Interface mutations in a minibinder against UPF0235 protein E6G90_06075

A binder to this site on UPF0235 protein E6G90_06075 had to cover nonpolar surface spread over a helix, a strand and nearby loops, while accommodating the polar and charged groups among them. Burying nonpolar atoms generally aids association, whereas taking water from a polar group is costly unless another partner replaces it.

Target sequence: MPDHPLTLTGDGLRVAVRLAPQAKFDRLLGTAVAADGGRALKVSVTAPARGGRANEALLQLLARAWHLPRRNLSIVAGAASRNKTVRVTGDPGQLIAKLSAEIASLPGL

Starting sequence of the 80-residue minibinder: SEEEEEEEENGPELSKDDEEIYNFFVKNGEEYIGMLSRSSRKRLLRTMRRIRRKLRLRGDEEGAAKAEKVIEILEEKLAQ

The two are predicted to dock like this:
Amino acid sequence: MPDHPLTLTGDGLRVAVRLAPQAKFDRLLGTAVAADGGRALKVSVTAPARGGRANEALLQLLARAWHLPRRNLSIVAGAASRNKTVRVTGDPGQLIAKLSAEIASLPGL
Amino acid sequence: SEEEEEEEENGPELSKDDEEIYNFFVKNGEEYIGMLSRSSRKRLLRTMRRIRRKLRLRGDEEGAAKAEKVIEILEEKLAQ
């Protein structure tokens, strides 16, 4: 099993995300081991962790970073948690290849 | 501009998207191709054949051989 935060689905993939709101920058930070032993993509956003603002900032940041339509991204689990599952719709083969490359290119922390 | 798009598509260079697909499936294809639907496998096969052709055109026979291995896996799965 590959050791990354991506899971193939029938209509695209899911991304495990750890979100840090009220940070200094909007930034994809790399991957980390989550509490359950899986991998999560660490993301920081400047937006506050209230009223869904950090969630929307997260999805906008991912859409921009990955050059994907915003409408293809949604939070399907963990809306009120820093540990989230983001659904990305599209061709699964293309998405897994693209997002694996994007995540692999991130600097480590 | 507009004419360059057509020439680039016919030339030996891989798009960024195709390069990412090549790199991922050359490394991981055996594990992941089985997880794709039949329609996704067909799309991937068309892409990998295009990639193989472009690699051969630029003289990268080693890269083309790696693409060929992925193509063989896809063809075998689609024949089932």

All structures and effects on binding came from computational prediction, and none was measured. At each step, a script chose mutations and applied them to the running best.

In the starting design, the binder's first helix lay against the target helix. Binder Glu20 touched target Ala97 and Ala101, near the like-charged Glu102. Binder Ile21 met target Ala97, binder Phe24 covered target Ile96, Ala97 and Ser100, and binder Phe25 rested on target Gly93. Binder Tyr32 contacted target Leu8 and Ile96 and hydrogen-bonded to His4. Farther along, binder Met35 met target Leu8, binder Leu36 met target Pro92, and binder Arg43 formed a salt bridge with target Asp91.

Step 1. Checked in silico, p.Glu20Thr + p.Ile21Leu + p.Tyr32Trp looked like a large downgrade. All three first-helix positions had touched the target, but the variant could not be placed against it reliably. The larger indole may have fitted poorly where binder Tyr32 had met target His4, Leu8 and Ile96, although the other mutations could equally have been responsible. The starting design remained the running best.

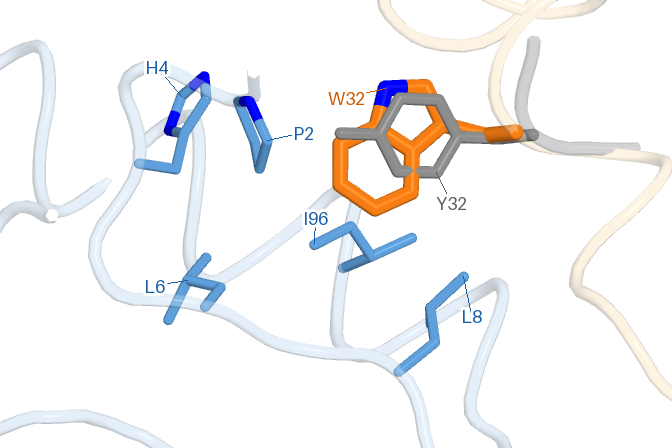
Binder p.Tyr32Trp is shown with the old side chain in gray, the new one in orange, and target Pro2, His4, Leu6, Leu8 and Ile96 in blue. In every panel, a dashed line is a polar contact in that particular model; the text goes by what most predictions agree on, which may be fewer bonds.

Step 2. With p.Met35Gln + p.Ser39Lys applied, predicted binding was enhanced. Binder Gln35 kept methionine's contact with target Leu8, using a side chain of similar reach with a polar tip. Binder position 39, in the second helix, had no lasting contact before or after. The contacts did not explain the gain, and both mutations were carried forward.

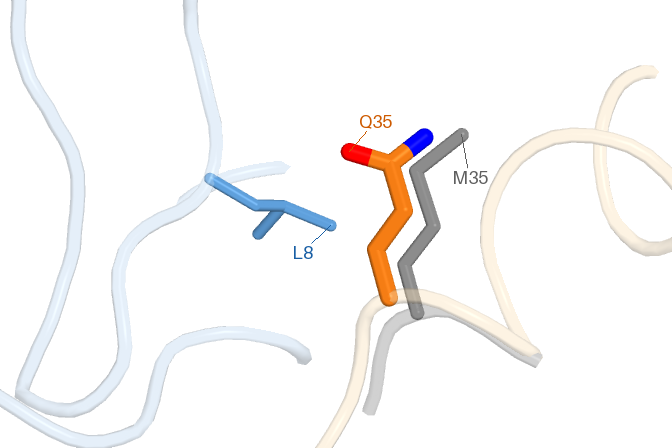
Binder p.Met35Gln is shown beside target Leu8.

Step 3. The computed effect of p.Glu20Gln + p.Phe25Gln was strongly unfavorable for binding. Binder Gln20 still touched target Ala101 and removed a negative charge near Glu102, but binder Gln25 lost the ring's packing against target Gly93 and Ile96. Glycine leaves backbone exposed for a flat ring to cover, so losing the phenylalanine was the likelier cause. Neither mutation was kept.

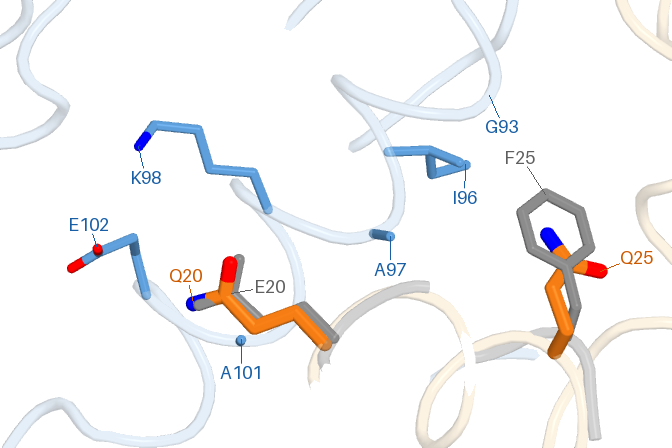
Binder p.Glu20Gln + p.Phe25Gln is shown with target Gly93, Ile96, Ala101 and Glu102.

Step 4. For p.Glu20Gln + p.Phe25Asn + p.Tyr32Ser, predicted affinity was greatly diminished versus the running best. Binder Gln20 again met target Ala101, but binder Asn25 made no sustained contact and binder Ser32 only grazed target Leu8. Exchanging two rings for short polar groups probably left nonpolar surface uncovered. The variant was discarded.

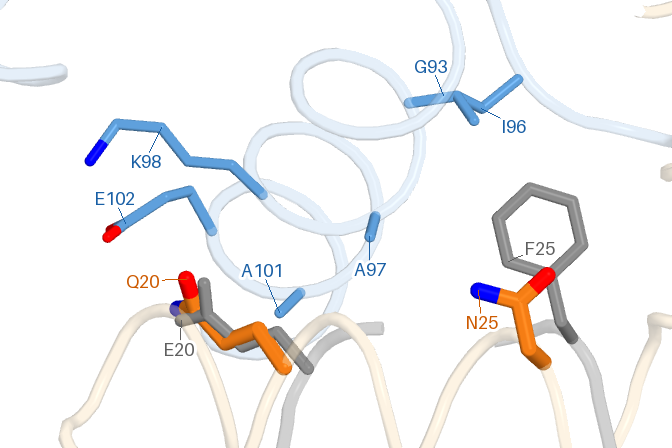
Binder p.Glu20Gln + p.Phe25Asn is shown with target Gly93, Ile96, Ala101 and Glu102.

Step 5. The model suggested that p.Glu8Gly + p.Glu20Leu left affinity higher than before. Binder position 8, in a loop, made no persistent contact in either form. Binder Leu20 lay against target Lys98 instead of Ala101, while binder Ile21 lost its packing against target Ala97. Leucine may have helped by relieving repulsion from target Glu102 and meeting the lysine's hydrocarbon stem, though its share was not isolated. Both mutations joined the running best.

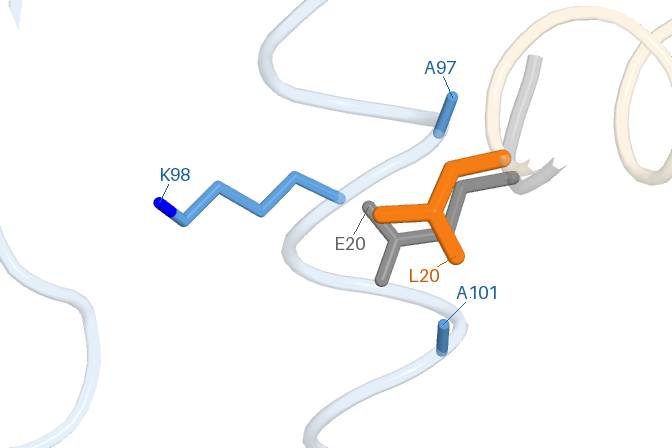
Binder p.Glu20Leu is shown with target Ala97, Lys98 and Ala101.

Step 6. Checked in silico, p.Tyr32Phe + p.Ser37Asn looked like a wash. Binder Phe32 stayed on target Leu8 but lost the contact with Pro2 and, lacking a hydroxyl, the hydrogen bond to His4. In the binder's loop, Asn37 gained a hydrogen bond to the backbone of target Gly10. These changes may have offset each other, or each may have mattered little. The running best was unchanged.

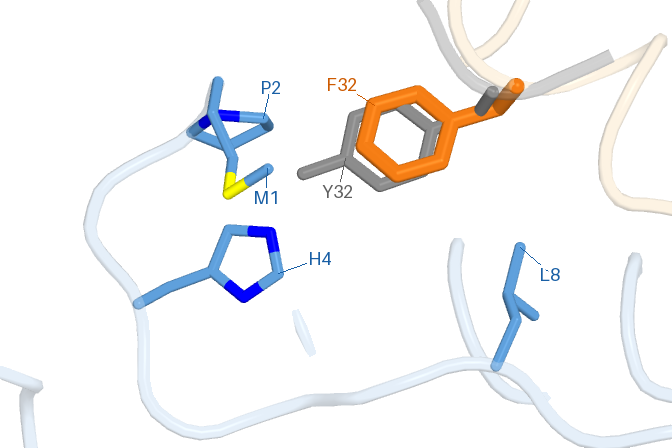
Binder p.Tyr32Phe is shown with target Met1, Pro2, His4 and Leu8.

Step 7. With p.Ile21Thr + p.Tyr32Phe applied, binding was predicted to be reduced. Binder Ile21 had rested against target Gln94, whereas the smaller threonine only brushed target Ala97. Binder Phe32 retained target Pro2 and Leu8 but lost the His4 hydrogen bond, this time without a new one elsewhere. Either loss could have contributed, and the pair was not adopted.

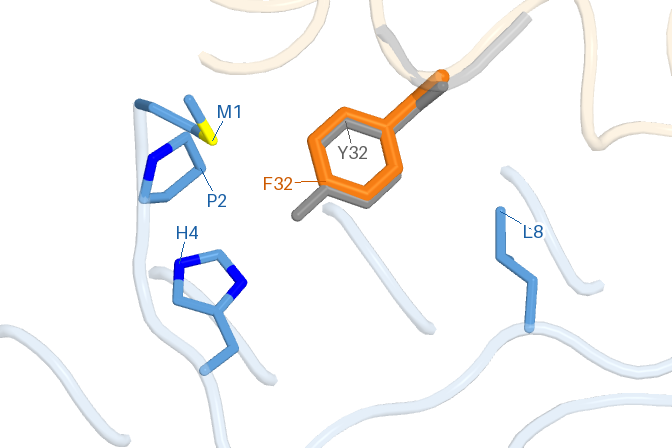
Target Met1, Pro2, His4 and Leu8 are drawn around binder p.Tyr32Phe.

Step 8. The computed effect of p.Ile21Thr + p.Phe25Trp + p.Glu76Lys was favorable for binding. Binder Trp25 preserved the packing against target Gly93 and Ile96 and added a hydrogen bond to the Gly93 backbone, which an indole NH can donate and a phenyl ring cannot. Binder Thr21 only skimmed target Gln94 and Ala97, and position 76, in the binder's third helix, had no stable contact either way. Tryptophan was therefore the most plausible contributor, although it was not tested alone. All three mutations were carried forward.

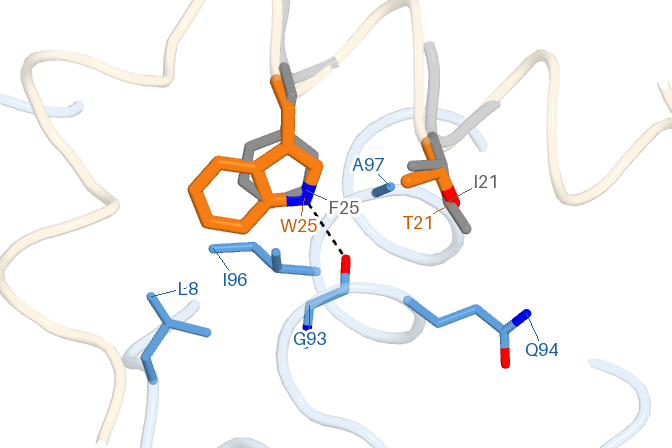
Binder p.Ile21Thr + p.Phe25Trp is shown with target Leu8, Gly93, Gln94, Ile96 and Ala97.

Step 9. For p.Tyr32Glu + p.Arg43Gln, modelled affinity fell far below that of the running best. Binder Glu32 scarcely reached target Pro2 and Leu8, which the tyrosine had covered. In the binder's second helix, neutral Gln43 lost the salt bridge and most of the contact with target Asp91. Both the lost packing and the lost charge pair probably mattered, and neither mutation was kept.

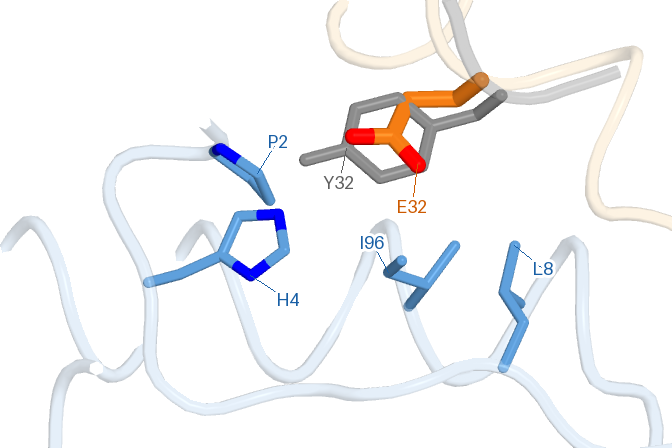
Binder p.Tyr32Glu is shown with target Pro2, His4, Leu8 and Ile96.

Step 10. The model suggested that p.Asp17Ala + p.Tyr32His left affinity much lower than before. The binder adopted a different pose, in which its first-helix residue 17 traded a marginal contact with target Gln94 for equally faint ones with Ser100, Ala101 and Ala104. Binder His32 touched target Leu8 and hydrogen-bonded to its backbone, but lost Pro2. The smaller, more polar ring may have supported the earlier arrangement less well, though the shift obscured individual effects. The running best stood.

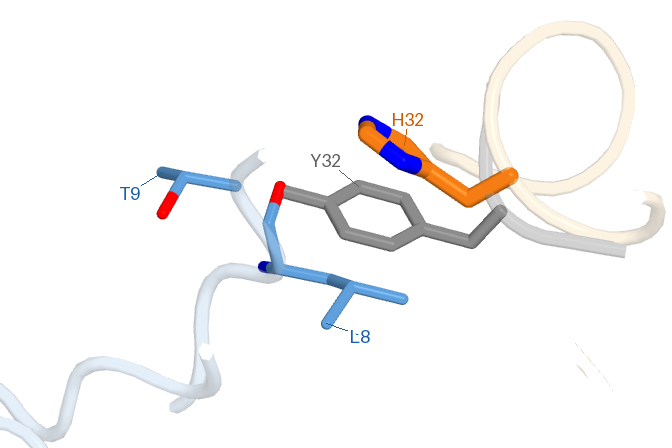
Binder p.Tyr32His is shown with target Leu8 and Thr9, with the old binder superimposed on the new pose.

Step 11. Checked in silico, p.Leu20Met + p.Phe24Met looked like a severe downgrade. No dependable bound arrangement emerged. Binder Leu20 had by then been only lightly engaged, whereas binder Phe24 had covered target Ile96, Ala97 and Ser100. This suggested that replacing the rigid ring with a flexible chain was the costlier change. Both mutations were dropped.

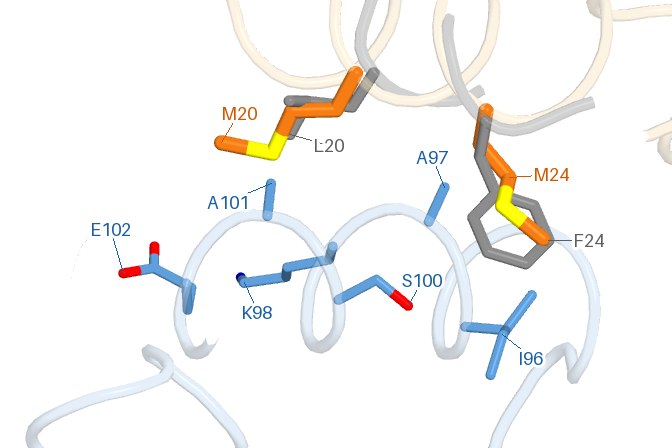
Binder p.Leu20Met + p.Phe24Met is shown with target Ile96, Ala97, Lys98, Ser100 and Ala101.

Step 12. With p.Leu36Phe + p.Arg43Lys applied, expected binding was sharply reduced. In the binder's loop, Phe36 kept leucine's contact with target Leu8 and also reached Pro92 and Gly93. Binder Lys43 touched target Asp91 but formed no salt bridge despite its positive charge. Arginine's broad guanidinium group may have suited that carboxylate better, or the added ring may have been too bulky. The variant was set aside.

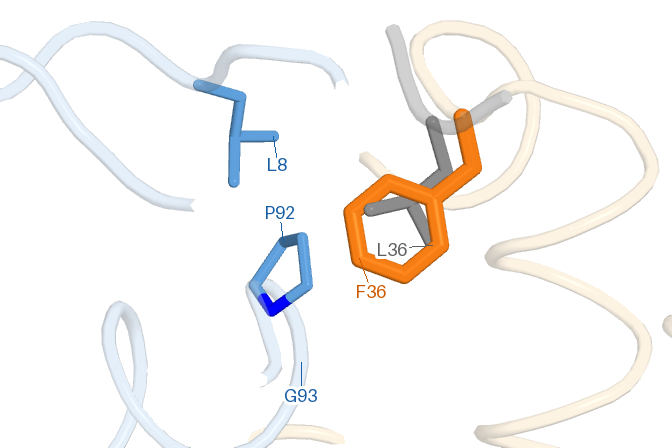
Binder p.Leu36Phe is shown with target Leu8, Pro92 and Gly93.

Step 13. The computed effect of p.Leu36Met + p.Arg43Ala was highly unfavorable for binding. The binder's placement became uncertain, so new contacts could not be assigned. Alanine could not have maintained the salt bridge to target Asp91, and methionine may have fitted target Leu8 less well than branched leucine. Neither mutation was retained.

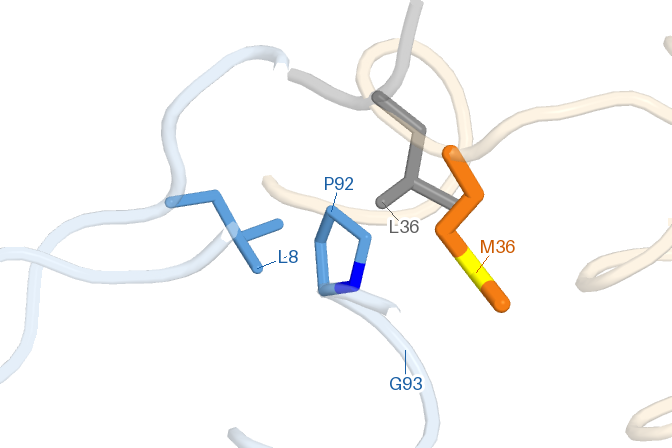
Binder p.Leu36Met is shown with target Leu8, Pro92 and Gly93.

Step 14. For p.Gln35Leu + p.Arg43His, predicted affinity was diminished versus the running best. Binder Leu35 still met target Leu8, but binder His43, shorter than arginine and usually neutral, hardly touched target Asp91. New packing of binder Asp17 against target Gln94 and binder Leu20 against target Lys98 apparently did not make up for the salt bridge. The pair was rejected.

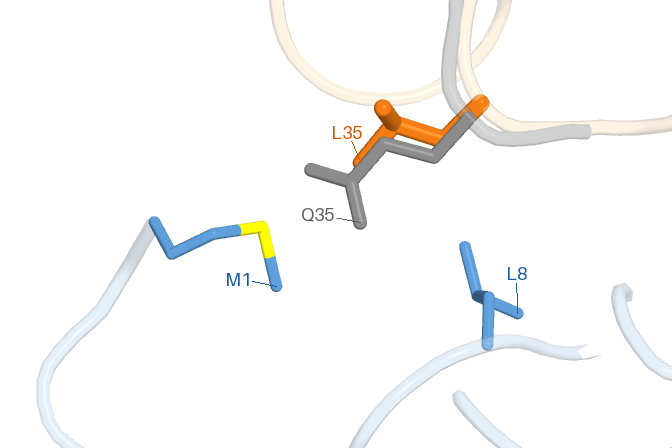
Binder p.Gln35Leu is shown with target Met1 and Leu8.

Step 15. The model suggested that p.Glu31Asp + p.Arg43Glu left affinity lower than before. Shortening binder residue 31, in the first helix, removed faint contacts with target Met1 and Pro2. Binder Glu43 placed a negative charge beside target Asp91, and this switch from attraction to repulsion was the more likely cause. The running best was kept.

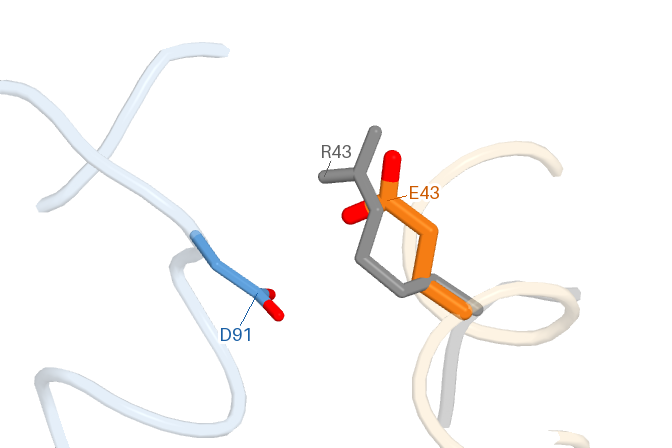
Binder p.Arg43Glu is shown beside target Asp91.

Step 16. Checked in silico, p.Glu31Lys + p.Leu36Phe looked like a large downgrade. Binder Lys31 lay against target Met1, which the glutamate had only grazed, and binder Phe36 again extended from target Leu8 to Pro92 and Gly93. These added contacts did not explain the loss. Phe36 had now accompanied large declines with and without Arg43, which implicated the ring without isolating it. Neither mutation was adopted.

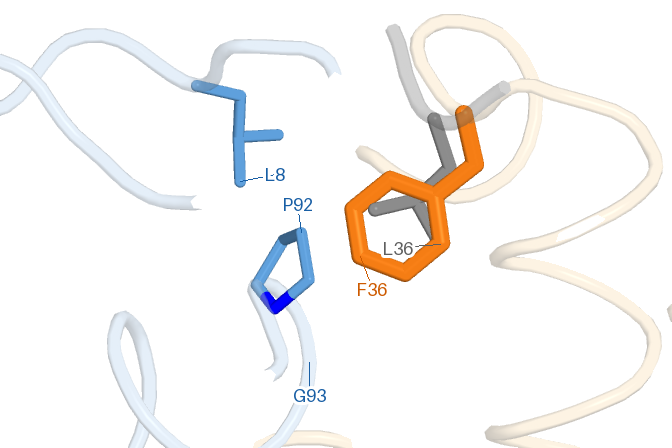
Target Leu8, Pro92 and Gly93 are drawn around binder p.Leu36Phe.

The best design overall came from step 8 and carried p.Glu8Gly + p.Glu20Leu + p.Ile21Thr + p.Phe25Trp + p.Met35Gln + p.Ser39Lys + p.Glu76Lys. It was predicted to bind far better than the starting design, and its interface was modelled with confidence.

Final sequence: SEEEEEEGENGPELSKDDELTYNFWVKNGEEYIGQLSRKSRKRLLRTMRRIRRKLRLRGDEEGAAKAEKVIEILEKKLAQ

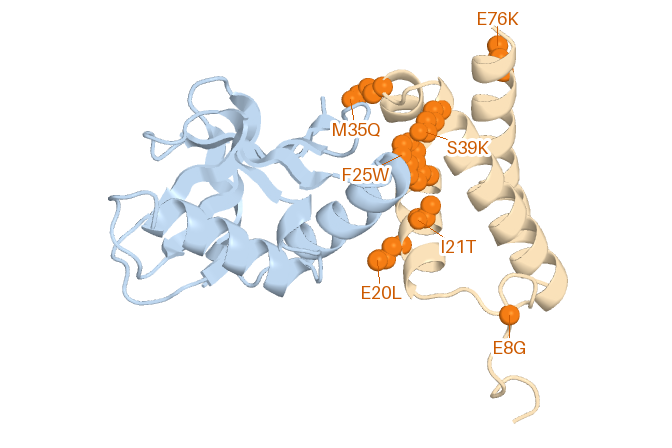
The whole final complex is shown with the target in pale blue, the binder in pale orange, and side chains that differ from the start as orange spheres.

Taken together, the predictions favored aromatic side chains along the binder's first helix and an arginine on its second. Binder Phe24 covered target Ile96, Ala97 and Ser100, binder Trp25 combined packing against target Gly93 and Ile96 with a backbone hydrogen bond, and binder Tyr32 covered target Pro2 and Leu8. Binder Arg43 paired with target Asp91. Supporting contacts came from binder Gln35 and Leu36 on target Leu8 and from binder Ser40 on target Pro92, while leucine appeared preferable to glutamate at binder position 20, near target Glu102.

Because mutations always came in groups, these preferences remained inferences. The predictions argued against polar or flexible replacements for the rings at binder positions 24, 25 and 32, against phenylalanine or methionine at 36, and against every tested substitute for Arg43, including lysine. They favored keeping the aromatic packing and the salt bridge intact, and adding a hydrogen bond where it cost none of that packing.